The target is a DUF5615 family PIN-like protein from Verrucomicrobiota, possibly one domain of a longer protein: MKVLLDECVPRPIRTLLPSHEVSTVQQAGWGRISNGDLLLRAEERFEVFITSDKNLRYQQKLSSRRIGIIELLTTDWVILNRMSQALNDAINSLNPKNSYIEIQLPKHF

The starting binder is an antibody Fv with a heavy chain (HC) and a light chain (LC), each numbered sequentially from its own first residue: VH: QVQLQESGGGLVNLGGSMTLSCVASGFTFSNYGMSWVRQTPEKTLELVAAINYQDGETYYPDTLKGRVTISRDNAKKTLYLQMSSLNFEDTALYYCARESRSTGAPEYWGQGTTVTVSS VL: DIELTQSPPSLPVSLGDQVSISCRSSQSLVWSNGDSYLHWYLQKPGQSPKLVIYKASSRASGVPDRFSGSGSGTDFTLKISRVAAEDLGLYFCSQSYQNLDTFGSGTKLEIK

Structure prediction before any mutation:
């Protein structure tokens, strides 16, 4: 899938997504665009948006967004690097009825 | 093995109320969206209610809003459908269904419980 | 609500025939991932519906390869290349593009 990483998402996350085409908001030239405009543009070119911005979940409740959104509860790379399975499982679970997934921290962390 | 067993159907008077139950086994109940789908005597399928697994958000057709309530008890692995102000158009075979995690579509269906509305 | 127009309502057949069932959606069922969220069910006599095809063209587990689905967006077709006795029954298309699934009106596949 074509994956877009939000600015605050650690770029090394691409190493956890070897079967996907990963881009950043900066690489797309969208580093100065509002969140609403960003999602509208992203829906045209990308299938998944990965963010740490907790405010986007309210927008997903209010609209028929066509892009899958994954919210990370942490930007700590040490923790994220151990969550490759959870991240890939979340991407594979995205569908129109489940278009916003919050990645949970492991219970024993 | 996924199993869904509906119960609580039967004969009900026009304007009456009833509650259907669906007991689930063979899977982690709390990880799946669930729905009620009814089949009319003419064999038409209609989604009656849906409930997701993420936060328990519920969905109803506009024609049924206000008189139908879906709920779930994850500890009892049981899905419920409460119906009120029943009319003749509610006469149907009511299926409990488990939604696919990959498509959101009803993937596994029970055998159904029949509701008959009479005067 | 998304309306699904299914045709024909009845298909009388001989065993071994090739048949096609049409489903047309009132709006596009293509999601951002490029998949069409249109599915096909078979309800055999006395049984509950069972999934045959999901996302327009993917066969459900255990479904023979004589079943094929095609189409994208608004126009979809289910094809059965050699109808067997176990294929008889009532076929429905459905959509899961919205939170409230809707179904086609059904196609009865029955012996002539």
């Amino acid at each position: 899938m074509k994956v877009l990483l939000d600015e605050c998402v650690p770029r090394p996350i691409r190493t956890l997504l070897p079967s996907h085409e990963v881009s950043t908001v900066q690489q797309a030239g969208w580093g100065r665009i509002s969140n609403g405009d960003l999602l509208l543009r992203a829906e045209e070119r990308f299938e998944v948006f990965i963010t740490s911005d907790k405010n986007l979940r309210y927008q997903q409740k209010l609209s028929s967004r066509r892009i899958g959104i994954i919210e990370l509860l942490t930007t700590d790379w040490v923790i994220l690097n151990r969550m490759s399975q959870a991240l890939n499982d979340a991407i594979n679970s995205l569908n129109p009825k489940n278009s916003y997934i919050e990645i949970q921290l492991p219970k024993h962390f | 093995q996924v199993q869904l067993q509906e119960s609580g159907g039967g004969l009900v008077n026009l304007g009456g109320s009833m509650t259907l139950s669906c007991v689930a086994s063979g899977f982690t109940f709390s990880n799946y969206g669930m729905s009620w789908v009814r089949q009319t005597p003419e064999k038409t399928l209609e989604l009656v209610a849906a409930i997701n697994y993420q936060d328990g958000e519920t969905y109803y057709p506009d024609t049924l809003k206000g008189r139908v309530t879906i709920s779930r008890d994850n500890a009892k692995k049981t899905l419920y459908l409460q119906m009120s102000s029943l009319n003749f158009e509610d006469t149907a075979l009511y299926y409990c269904a488990r939604e696919s995690r990959s498509t959101g579509a009803p993937e596994y269906w029970g055998q159904g419980t029949t509701v008959t509305v009479s005067s | 609500d998304i309306e699904l127009t299914q045709s024909p309502p009845s298909l009388p057949v001989s065993l071994g025939d090739q048949v096609s069932i049409s489903c047309r959606s009132s709006q596009s069922l293509v999601w951002s991932n490029g998949d069409s969220y249109l599915h096909w069910y078979l309800q055999k006599p006395g049984q509950s519906p069972k999934l045959v095809i999901y996302k327009a063209s993917s066969r459900a587990s255990g479904v023979p390869d004589r079943f094929s689905g095609s189409g994208s967006g608004t126009d979809f077709t289910l094809k059965i290349s050699r109808v067997a006795a176990e294929d008889l029954g009532l076929y429905f298309c459905s959509q899961s593009y919205q939170n409230l699934d809707t179904f086609g009106s059904g196609t009865k596949l029955e012996i002539k």

Every structure and outcome described here comes from a computer model; none has been measured in the lab.

What happens when HC T103I in CDR-H3 is paired with LC Q98S in CDR-L3? HC Thr103 only grazes the target's Asn95, and LC Gln98 makes similarly light contact with the target's Lys97.

Prediction: the pair is beneficial, and both changes carry forward into the working design. Ile103 and Ser98 touch the same target residues as lightly as before, so the contacts do not explain the gain, and the two changes cannot be separated.

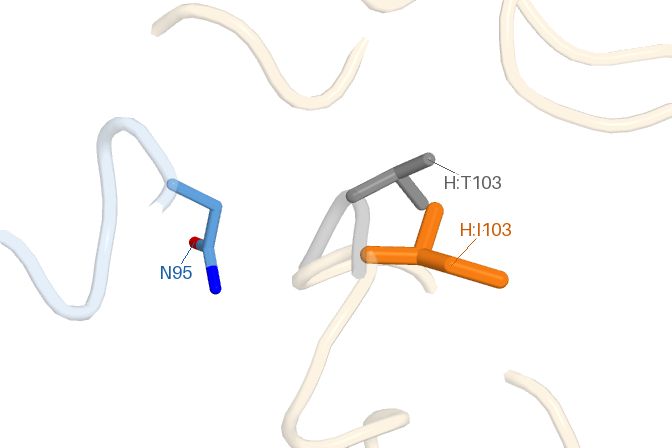
HC T103I beside the target's Asn95, with the old side chain in gray, the new one in orange and the target in blue. In every panel, a dashed line is a polar contact in that particular model; the text counts only contacts that most of the models share.

Can CDR-L1 take a larger ring, with LC V30L and LC Y37W together? LC Val30 brushes the target's Arg66, while LC Tyr37 lies against the target's Asn95 and Pro96.

Prediction: neutral, so the working design stays as it is. Trp37 covers the same Asn95 and Pro96, while Leu30 loses its light contact. Both residues at 37 are aromatic, which probably explains why the surface there is kept.

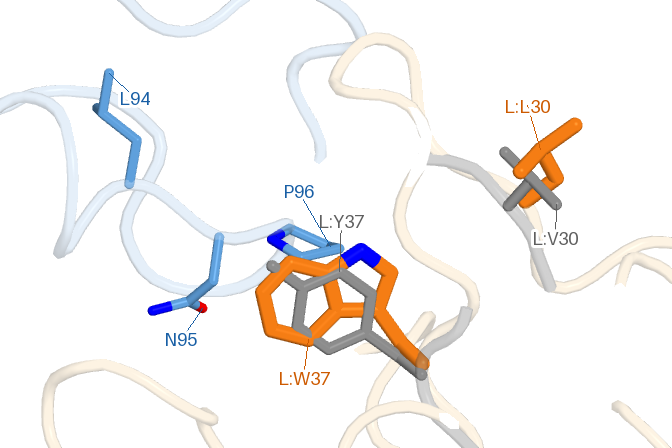
LC Y37W and V30L near the target's Leu94, Asn95 and Pro96.

Does a positive charge suit CDR-H2, in HC Y53R combined with LC S32T? HC Tyr53 hydrogen-bonds to the target's Asn98, and the LC Ser32 side chain hydrogen-bonds to the backbone of the target's Arg66.

Prediction: binding is about as strong as before, and neither change is kept. Arg53 and Thr32 both preserve those hydrogen bonds, and Thr32 adds packing on Arg66. Against that, HC Gln54 loses its bond to Asn98 and LC Trp31 loses packing on Arg66, a trade that may leave the balance level.

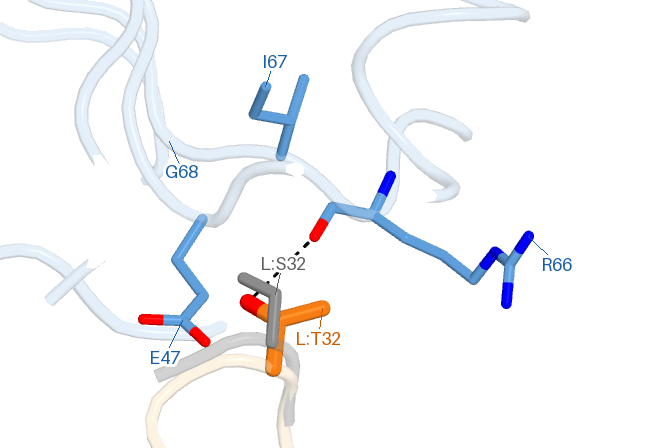
LC S32T near the target's Glu47, Arg66, Ile67 and Gly68.

What if three charged residues become neutral amides, in HC D55N/R101Q/P106L with LC D35N? HC Asp55, HC Pro106 and LC Asp35 have no lasting contact with the target; HC Arg101 uses its backbone to hydrogen-bond to the target's Asn95.

Prediction: affinity rises by a large margin, and all four changes join the working design. The Asn55 side chain now hydrogen-bonds to the backbone of the target's Arg57 and packs on Tyr58 and Leu62. The backbone of Gln101 reaches both Asn95 and Asn98, and HC Tyr53 and Gln54 gain contacts nearby. Asn55's new polar contacts may be part of the reason, but no single change can take the credit.

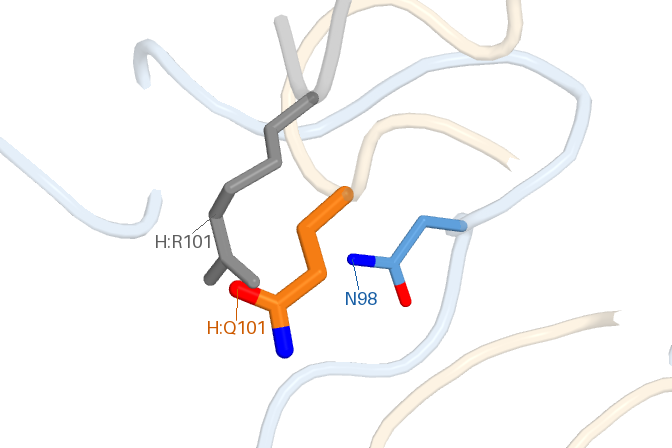
HC R101Q next to the target's Asn98.

Can leucine stand in at two contact positions, with HC S102L and LC W31L? HC Ser102 packs on the target's Ser93 and bonds through its backbone to Asn95. LC Trp31 spreads over the target's Arg66, Leu94, Asn95, Pro96 and Ser99.

Prediction: strongly deleterious; the working design is unchanged. The model no longer places the binder with confidence, so there are no new contacts to read. Leu lacks Trp's broad aromatic surface, a plausible contributor, though the step does not separate the two changes.

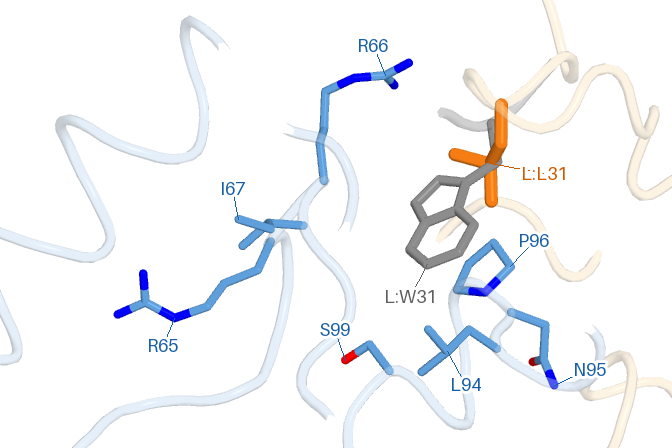
LC W31L laid onto the earlier design's pose, near the target's Arg65, Arg66, Ile67, Leu94, Asn95, Pro96 and Ser99.

How does the interface respond to HC Q54N/S102V/I103T with LC S32R? HC Gln54 packs on the target's Leu62 and Tyr100, and hydrogen-bonds to Asn98 and to the backbone of Tyr100. LC Ser32 packs on the target's Glu47 and bonds to the backbone of Arg66; HC Ser102 and Ile103 contact the target as described above.

Prediction: the variant scores far below the working design, and nothing is kept. Asn54 retains only the Leu62 packing. Arg32 finds several backbone partners but sits near the target's Arg66, where like charges may repel. Val102 and Thr103 hold their predecessors' contacts, and the four effects remain mixed.

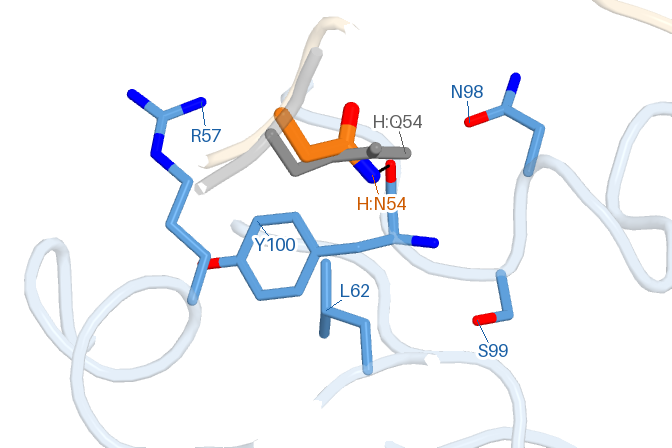
HC Q54N near the target's Arg57, Leu62, Asn98, Ser99 and Tyr100.

Is there room for a side chain at the CDR-H3 glycine, tested by HC G104I with LC S98T? HC Gly104 hydrogen-bonds through its backbone to the target's Lys97, which LC Ser98 touches lightly.

Prediction: binding is weaker, and the working design stands. Ile104 packs on the target's Asn95, Pro96 and Lys97, yet HC Tyr53 loses its contacts with Asn98 and HC Gln54 its packing on Leu62. The added bulk may disturb these neighbors; Thr98 still makes only light contact.

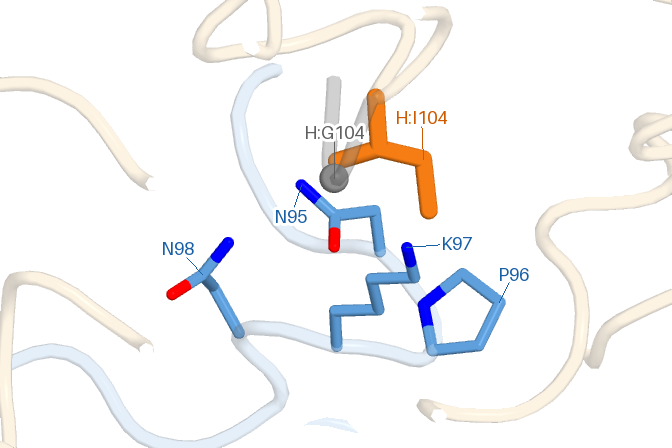
HC G104I near the target's Asn95, Pro96, Lys97 and Asn98.

Would a tyrosine serve CDR-L1 better than a serine, in LC S32Y/Y97N? LC Ser32 touches the target's Glu47 and the backbone of Arg66, and LC Tyr97 grazes Pro96.

Prediction: no real difference, so neither change is adopted. Tyr32 packs on the target's Met1 and Glu47 and bonds to the backbones of Glu47 and Gly68, but loses the Arg66 bond. LC Trp31 also gives up packing on Arg66 and Ser99. Gains and losses may simply offset each other.

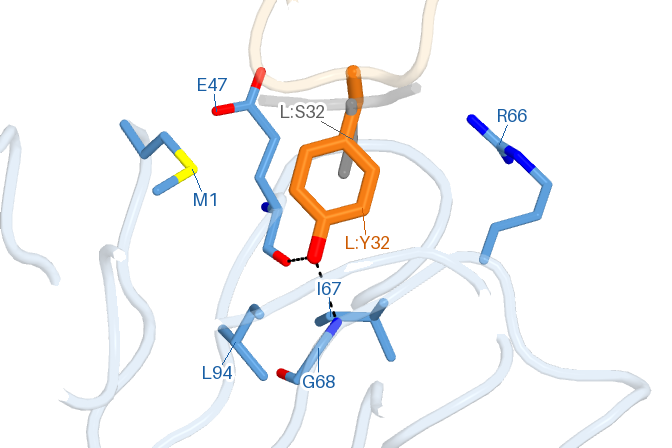
LC S32Y near the target's Met1, Glu47, Arg66, Ile67, Gly68 and Leu94.

What does HC Y59Q do on its own in CDR-H2? HC Tyr59 packs against the target's Ser63.

Prediction: the change is beneficial, and Gln59 enters the working design. It hydrogen-bonds to Ser63, and HC Glu57 now also bonds to and packs on Ser63, while giving up packing on Lys61 and Leu62. A polar amide probably suits the serine better than an aromatic ring does.

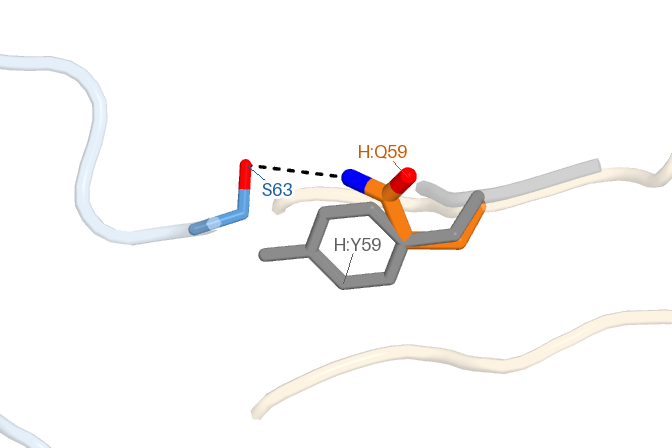
HC Y59Q beside the target's Ser63.

Can CDR-H2 work with smaller side chains, as in HC Y53T/E57D? HC Tyr53 bonds to and packs on the target's Asn98. HC Glu57 bonds to Ser63 and to the backbones of Leu62 and Ser63.

Prediction: affinity falls sharply, and the working design is retained. Neither Thr53 nor Asp57 keeps a stable contact with the target, and HC Gln54 and Asn55 lose contacts too. Both replacements are smaller, so lost reach is a likely cause, without showing which matters more.

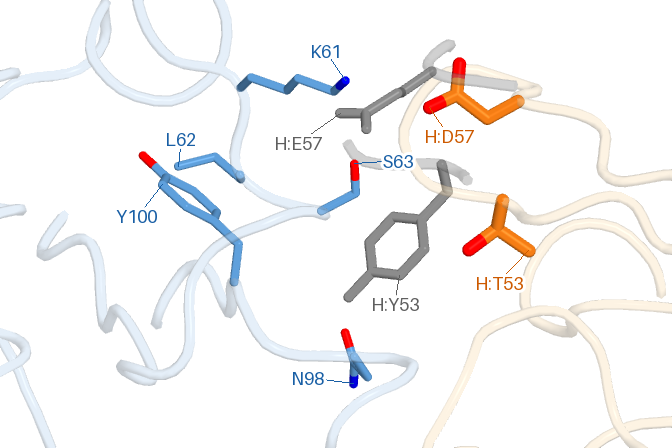
HC E57D and Y53T near the target's Lys61, Leu62, Ser63, Asn98 and Tyr100.

Does an acid at the CDR-H3 glycine exploit the target's lysine, in HC G104E with LC Y97K? HC Gly104 now only skims the target's Asn95 and Lys97, and LC Tyr97 skims Pro96.

Prediction: much weaker binding, with neither change carried forward. Glu104 packs on Asn95, Pro96 and Lys97 and bonds to the Lys97 backbone. Elsewhere HC Tyr53 loses packing on Asn98, HC Ser102 loses Ser93, and LC Trp31 loses its bond to the Arg65 backbone. Bulk at 104 may again be costly, though Lys97 on the LC could also contribute.

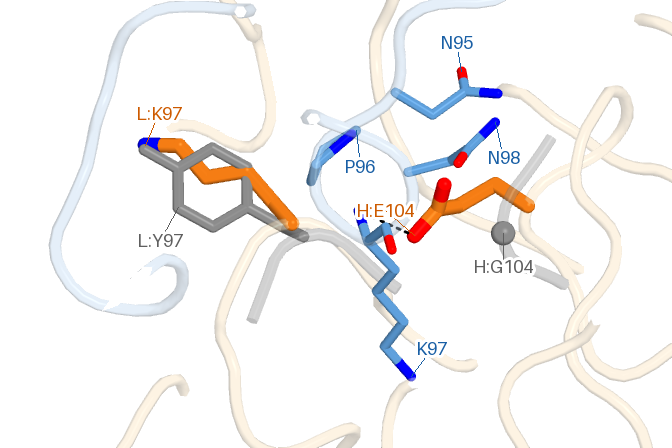
HC G104E and LC Y97K near the target's Asn95, Pro96, Lys97 and Asn98.

Is another aromatic enough at the center of CDR-L1, with LC W31Y alone? LC Trp31 packs on the target's Arg66, Leu94, Asn95, Pro96 and Ser99, and bonds to the backbone of Arg65.

Prediction: deleterious, so Trp31 stays. Tyr31 keeps only the packing on Asn95 and Pro96, while LC Ser32 and Asn99 lose bonds to the target's backbone. Tyr's smaller ring system probably covers too little of this surface.

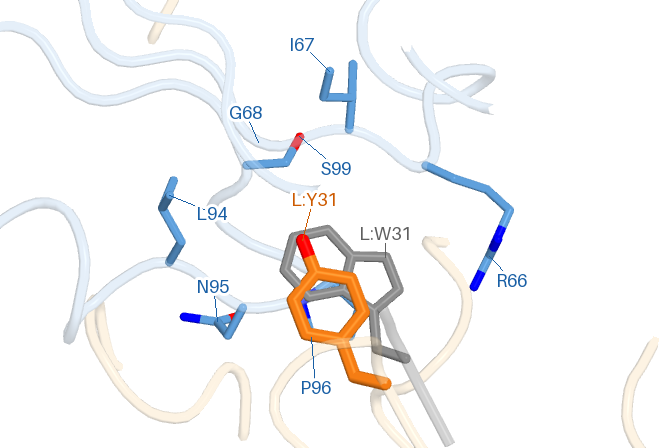
LC W31Y near the target's Arg66, Ile67, Gly68, Leu94, Asn95, Pro96 and Ser99.

Can the acid facing the target's lysine be relocated, using HC G104D with LC D101Y? LC Asp101 forms a salt bridge with the target's Lys97, close to HC Gly104.

Prediction: the variant scores far below the working design, which remains in place. Asp104 packs on Asn95 and Lys97 and bonds to the Lys97 backbone; Tyr101 bonds to and packs on Lys97. Tyr is uncharged, so losing the salt bridge is a plausible cost, but the effect of Asp104 is not separated from it.

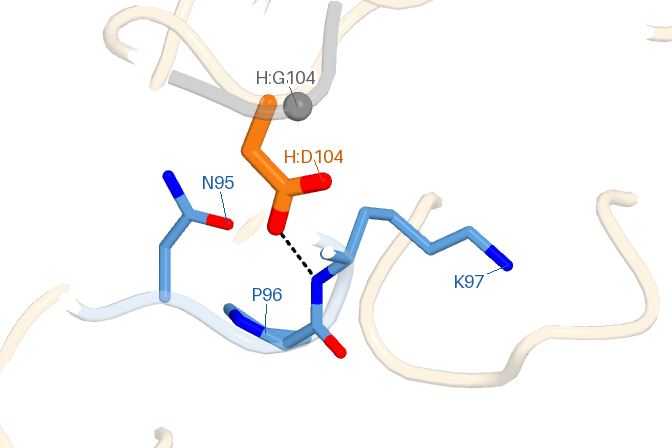
HC G104D near the target's Asn95, Pro96 and Lys97.

Do two asparagines fit, as HC Q54N/G104N? HC Gln54 holds the target's Leu62, Asn98 and Tyr100, while HC Gly104 makes slight contact with Asn95 and Lys97.

Prediction: strongly deleterious, and neither is kept. Asn54 saves only the bond to the Tyr100 backbone. Asn104 packs on Asn95 and Lys97, but HC Asn55 loses its packing on Tyr58 and Leu62. Asn is shorter than Gln, which may limit its reach at 54.

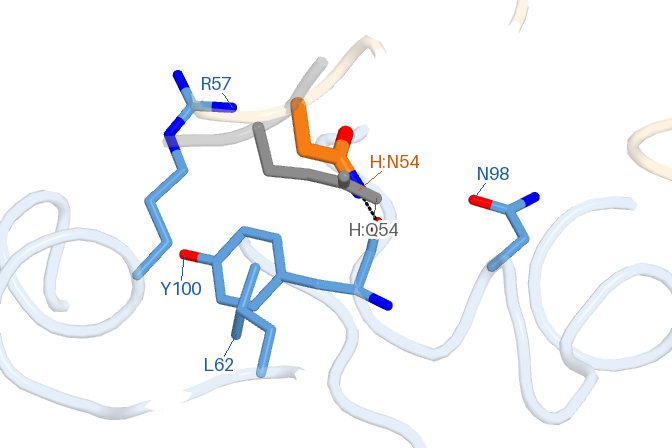
HC Q54N near the target's Arg57, Leu62, Asn98 and Tyr100.

How much polar variation does the paratope accept, in HC N52D/N55S/E57D with LC Y37K? HC Asn52 grazes the target's Leu62; HC Asn55 holds Arg57, Tyr58 and Leu62; HC Glu57 holds Leu62 and Ser63; LC Tyr37 packs on Asn95 and Pro96.

Prediction: binding is far weaker, and the working design stays. No reliable placement emerges, so the new contacts are unknown. Lys37 swaps an aromatic ring for a charged chain, one possible problem among four.

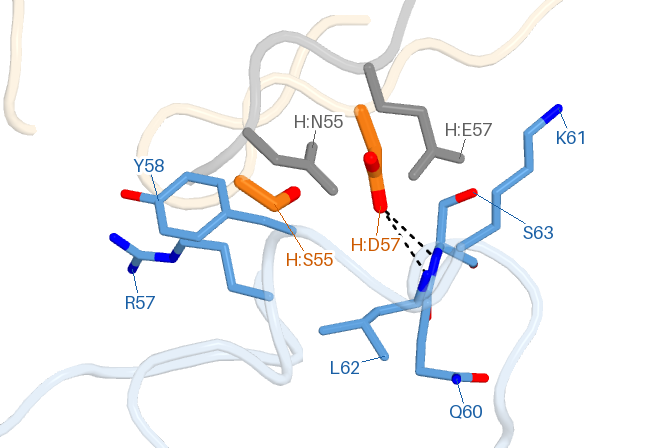
HC E57D and N55S near the target's Arg57, Tyr58, Gln60, Lys61, Leu62 and Ser63.

Do close relatives do any better, in HC N52Q/N55A/S102N with LC D101E? These positions hold, respectively, light contact with the target's Leu62, the Arg57 to Leu62 stretch, Ser93 with Asn95, and the Lys97 salt bridge.

Prediction: a large loss of affinity, with no change retained. Again the model gives no trustworthy pose. Ala55 cannot hydrogen-bond through its side chain as Asn55 does, which may contribute, but the step cannot isolate it.

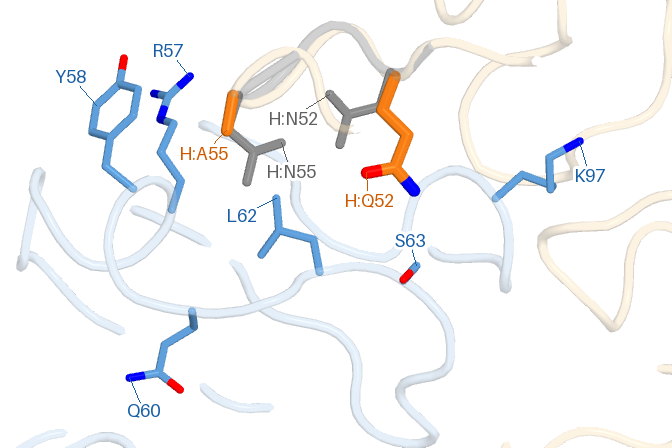
HC N55A and N52Q laid onto the earlier design's pose, near the target's Arg57, Tyr58, Gln60, Leu62, Ser63 and Lys97.

What follows from adding positive charge to CDR-H2, in HC Q54R/E57K with LC S32N/S98A? HC Gln54 and Glu57 hold the target's Leu62, Ser63, Asn98 and Tyr100; LC Ser32 meets Glu47 and Arg66, and LC Ser98 grazes Lys97.

Prediction: strongly deleterious, so all four are set aside. Arg54 makes only light contacts, and Lys57 makes no lasting one. Asn32 keeps its Arg66 backbone bond and gains one to Glu43, but HC Tyr53 loses Asn98. Replacing acidic Glu57 with a base probably hurts, though the changes are confounded.

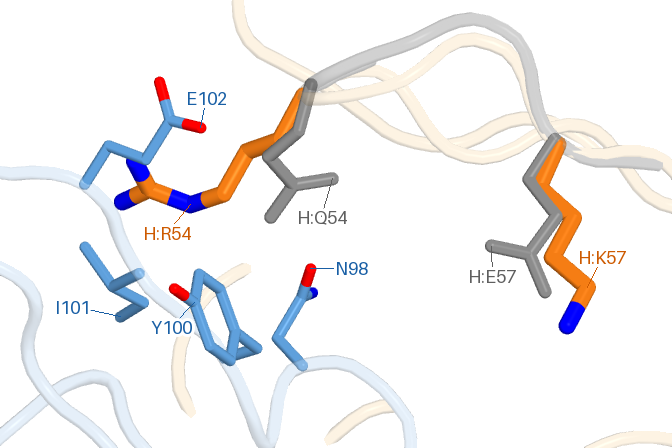
HC Q54R and E57K, with the old binder laid onto the new pose, near the target's Asn98, Tyr100, Ile101 and Glu102.

Could a greasy side chain help at the edge of CDR-H2, with HC N52I alone? HC Asn52 just touches the target's Leu62.

Prediction: binding is weaker, and Asn52 stays. Ile52 does pack on Leu62, but HC Asn55 loses its packing on Tyr58. The extra hydrophobic contact apparently does not repay that disturbance.

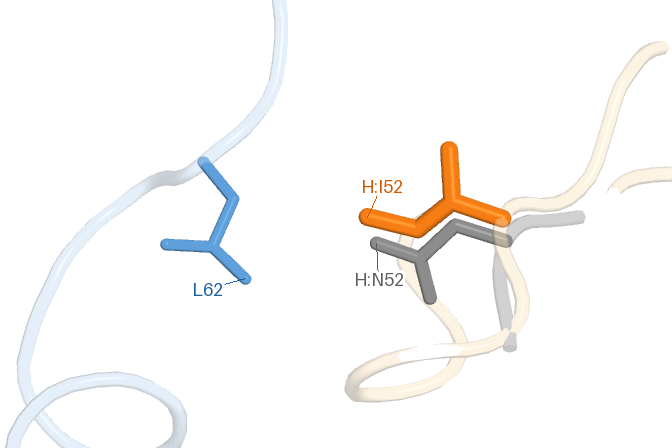
HC N52I beside the target's Leu62.

The best design overall is the one completed by HC Y59Q, predicted to bind far more strongly than the start. It carries HC D55N/Y59Q/R101Q/T103I/P106L and LC D35N/Q98S: VH: QVQLQESGGGLVNLGGSMTLSCVASGFTFSNYGMSWVRQTPEKTLELVAAINYQNGETQYPDTLKGRVTISRDNAKKTLYLQMSSLNFEDTALYYCARESQSIGALEYWGQGTTVTVSS VL: DIELTQSPPSLPVSLGDQVSISCRSSQSLVWSNGNSYLHWYLQKPGQSPKLVIYKASSRASGVPDRFSGSGSGTDFTLKISRVAAEDLGLYFCSQSYSNLDTFGSGTKLEIK

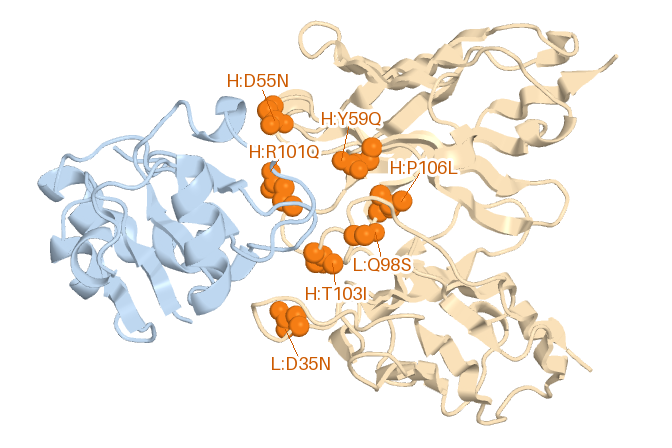
The whole final complex, with the target in pale blue, the binder in pale orange and the side chains that differ from the start as orange spheres.

What the predictions favor is a polar CDR-H2 and a broad aromatic in CDR-L1. On the HC, Gln59 has the clearest support, since it was tested alone. Gln54, Asn55 and Glu57 supply hydrogen bonds along the target's Arg57 to Ser63 stretch and at Asn98 and Tyr100; shorter or positively charged replacements appear only in losing combinations, so their separate costs are uncertain. Tyr53 tolerates Arg in one early pair, but Thr accompanies a large loss. Asn52 is better left polar than made into Ile.

On the LC, Trp31 matters most clearly: even Tyr alone is worse. Position 37 seems to accept Tyr or Trp, and position 32 accepts Ser, Thr or Tyr, while Arg there risks repulsion from the target's Arg66. Keeping Asp101 opposite the target's Lys97 looks prudent, as does keeping HC Gly104, because all four side chains tried there came with losses, always alongside another change. New contacts alone are a poor guide: several losing variants gained some while disturbing their neighbors.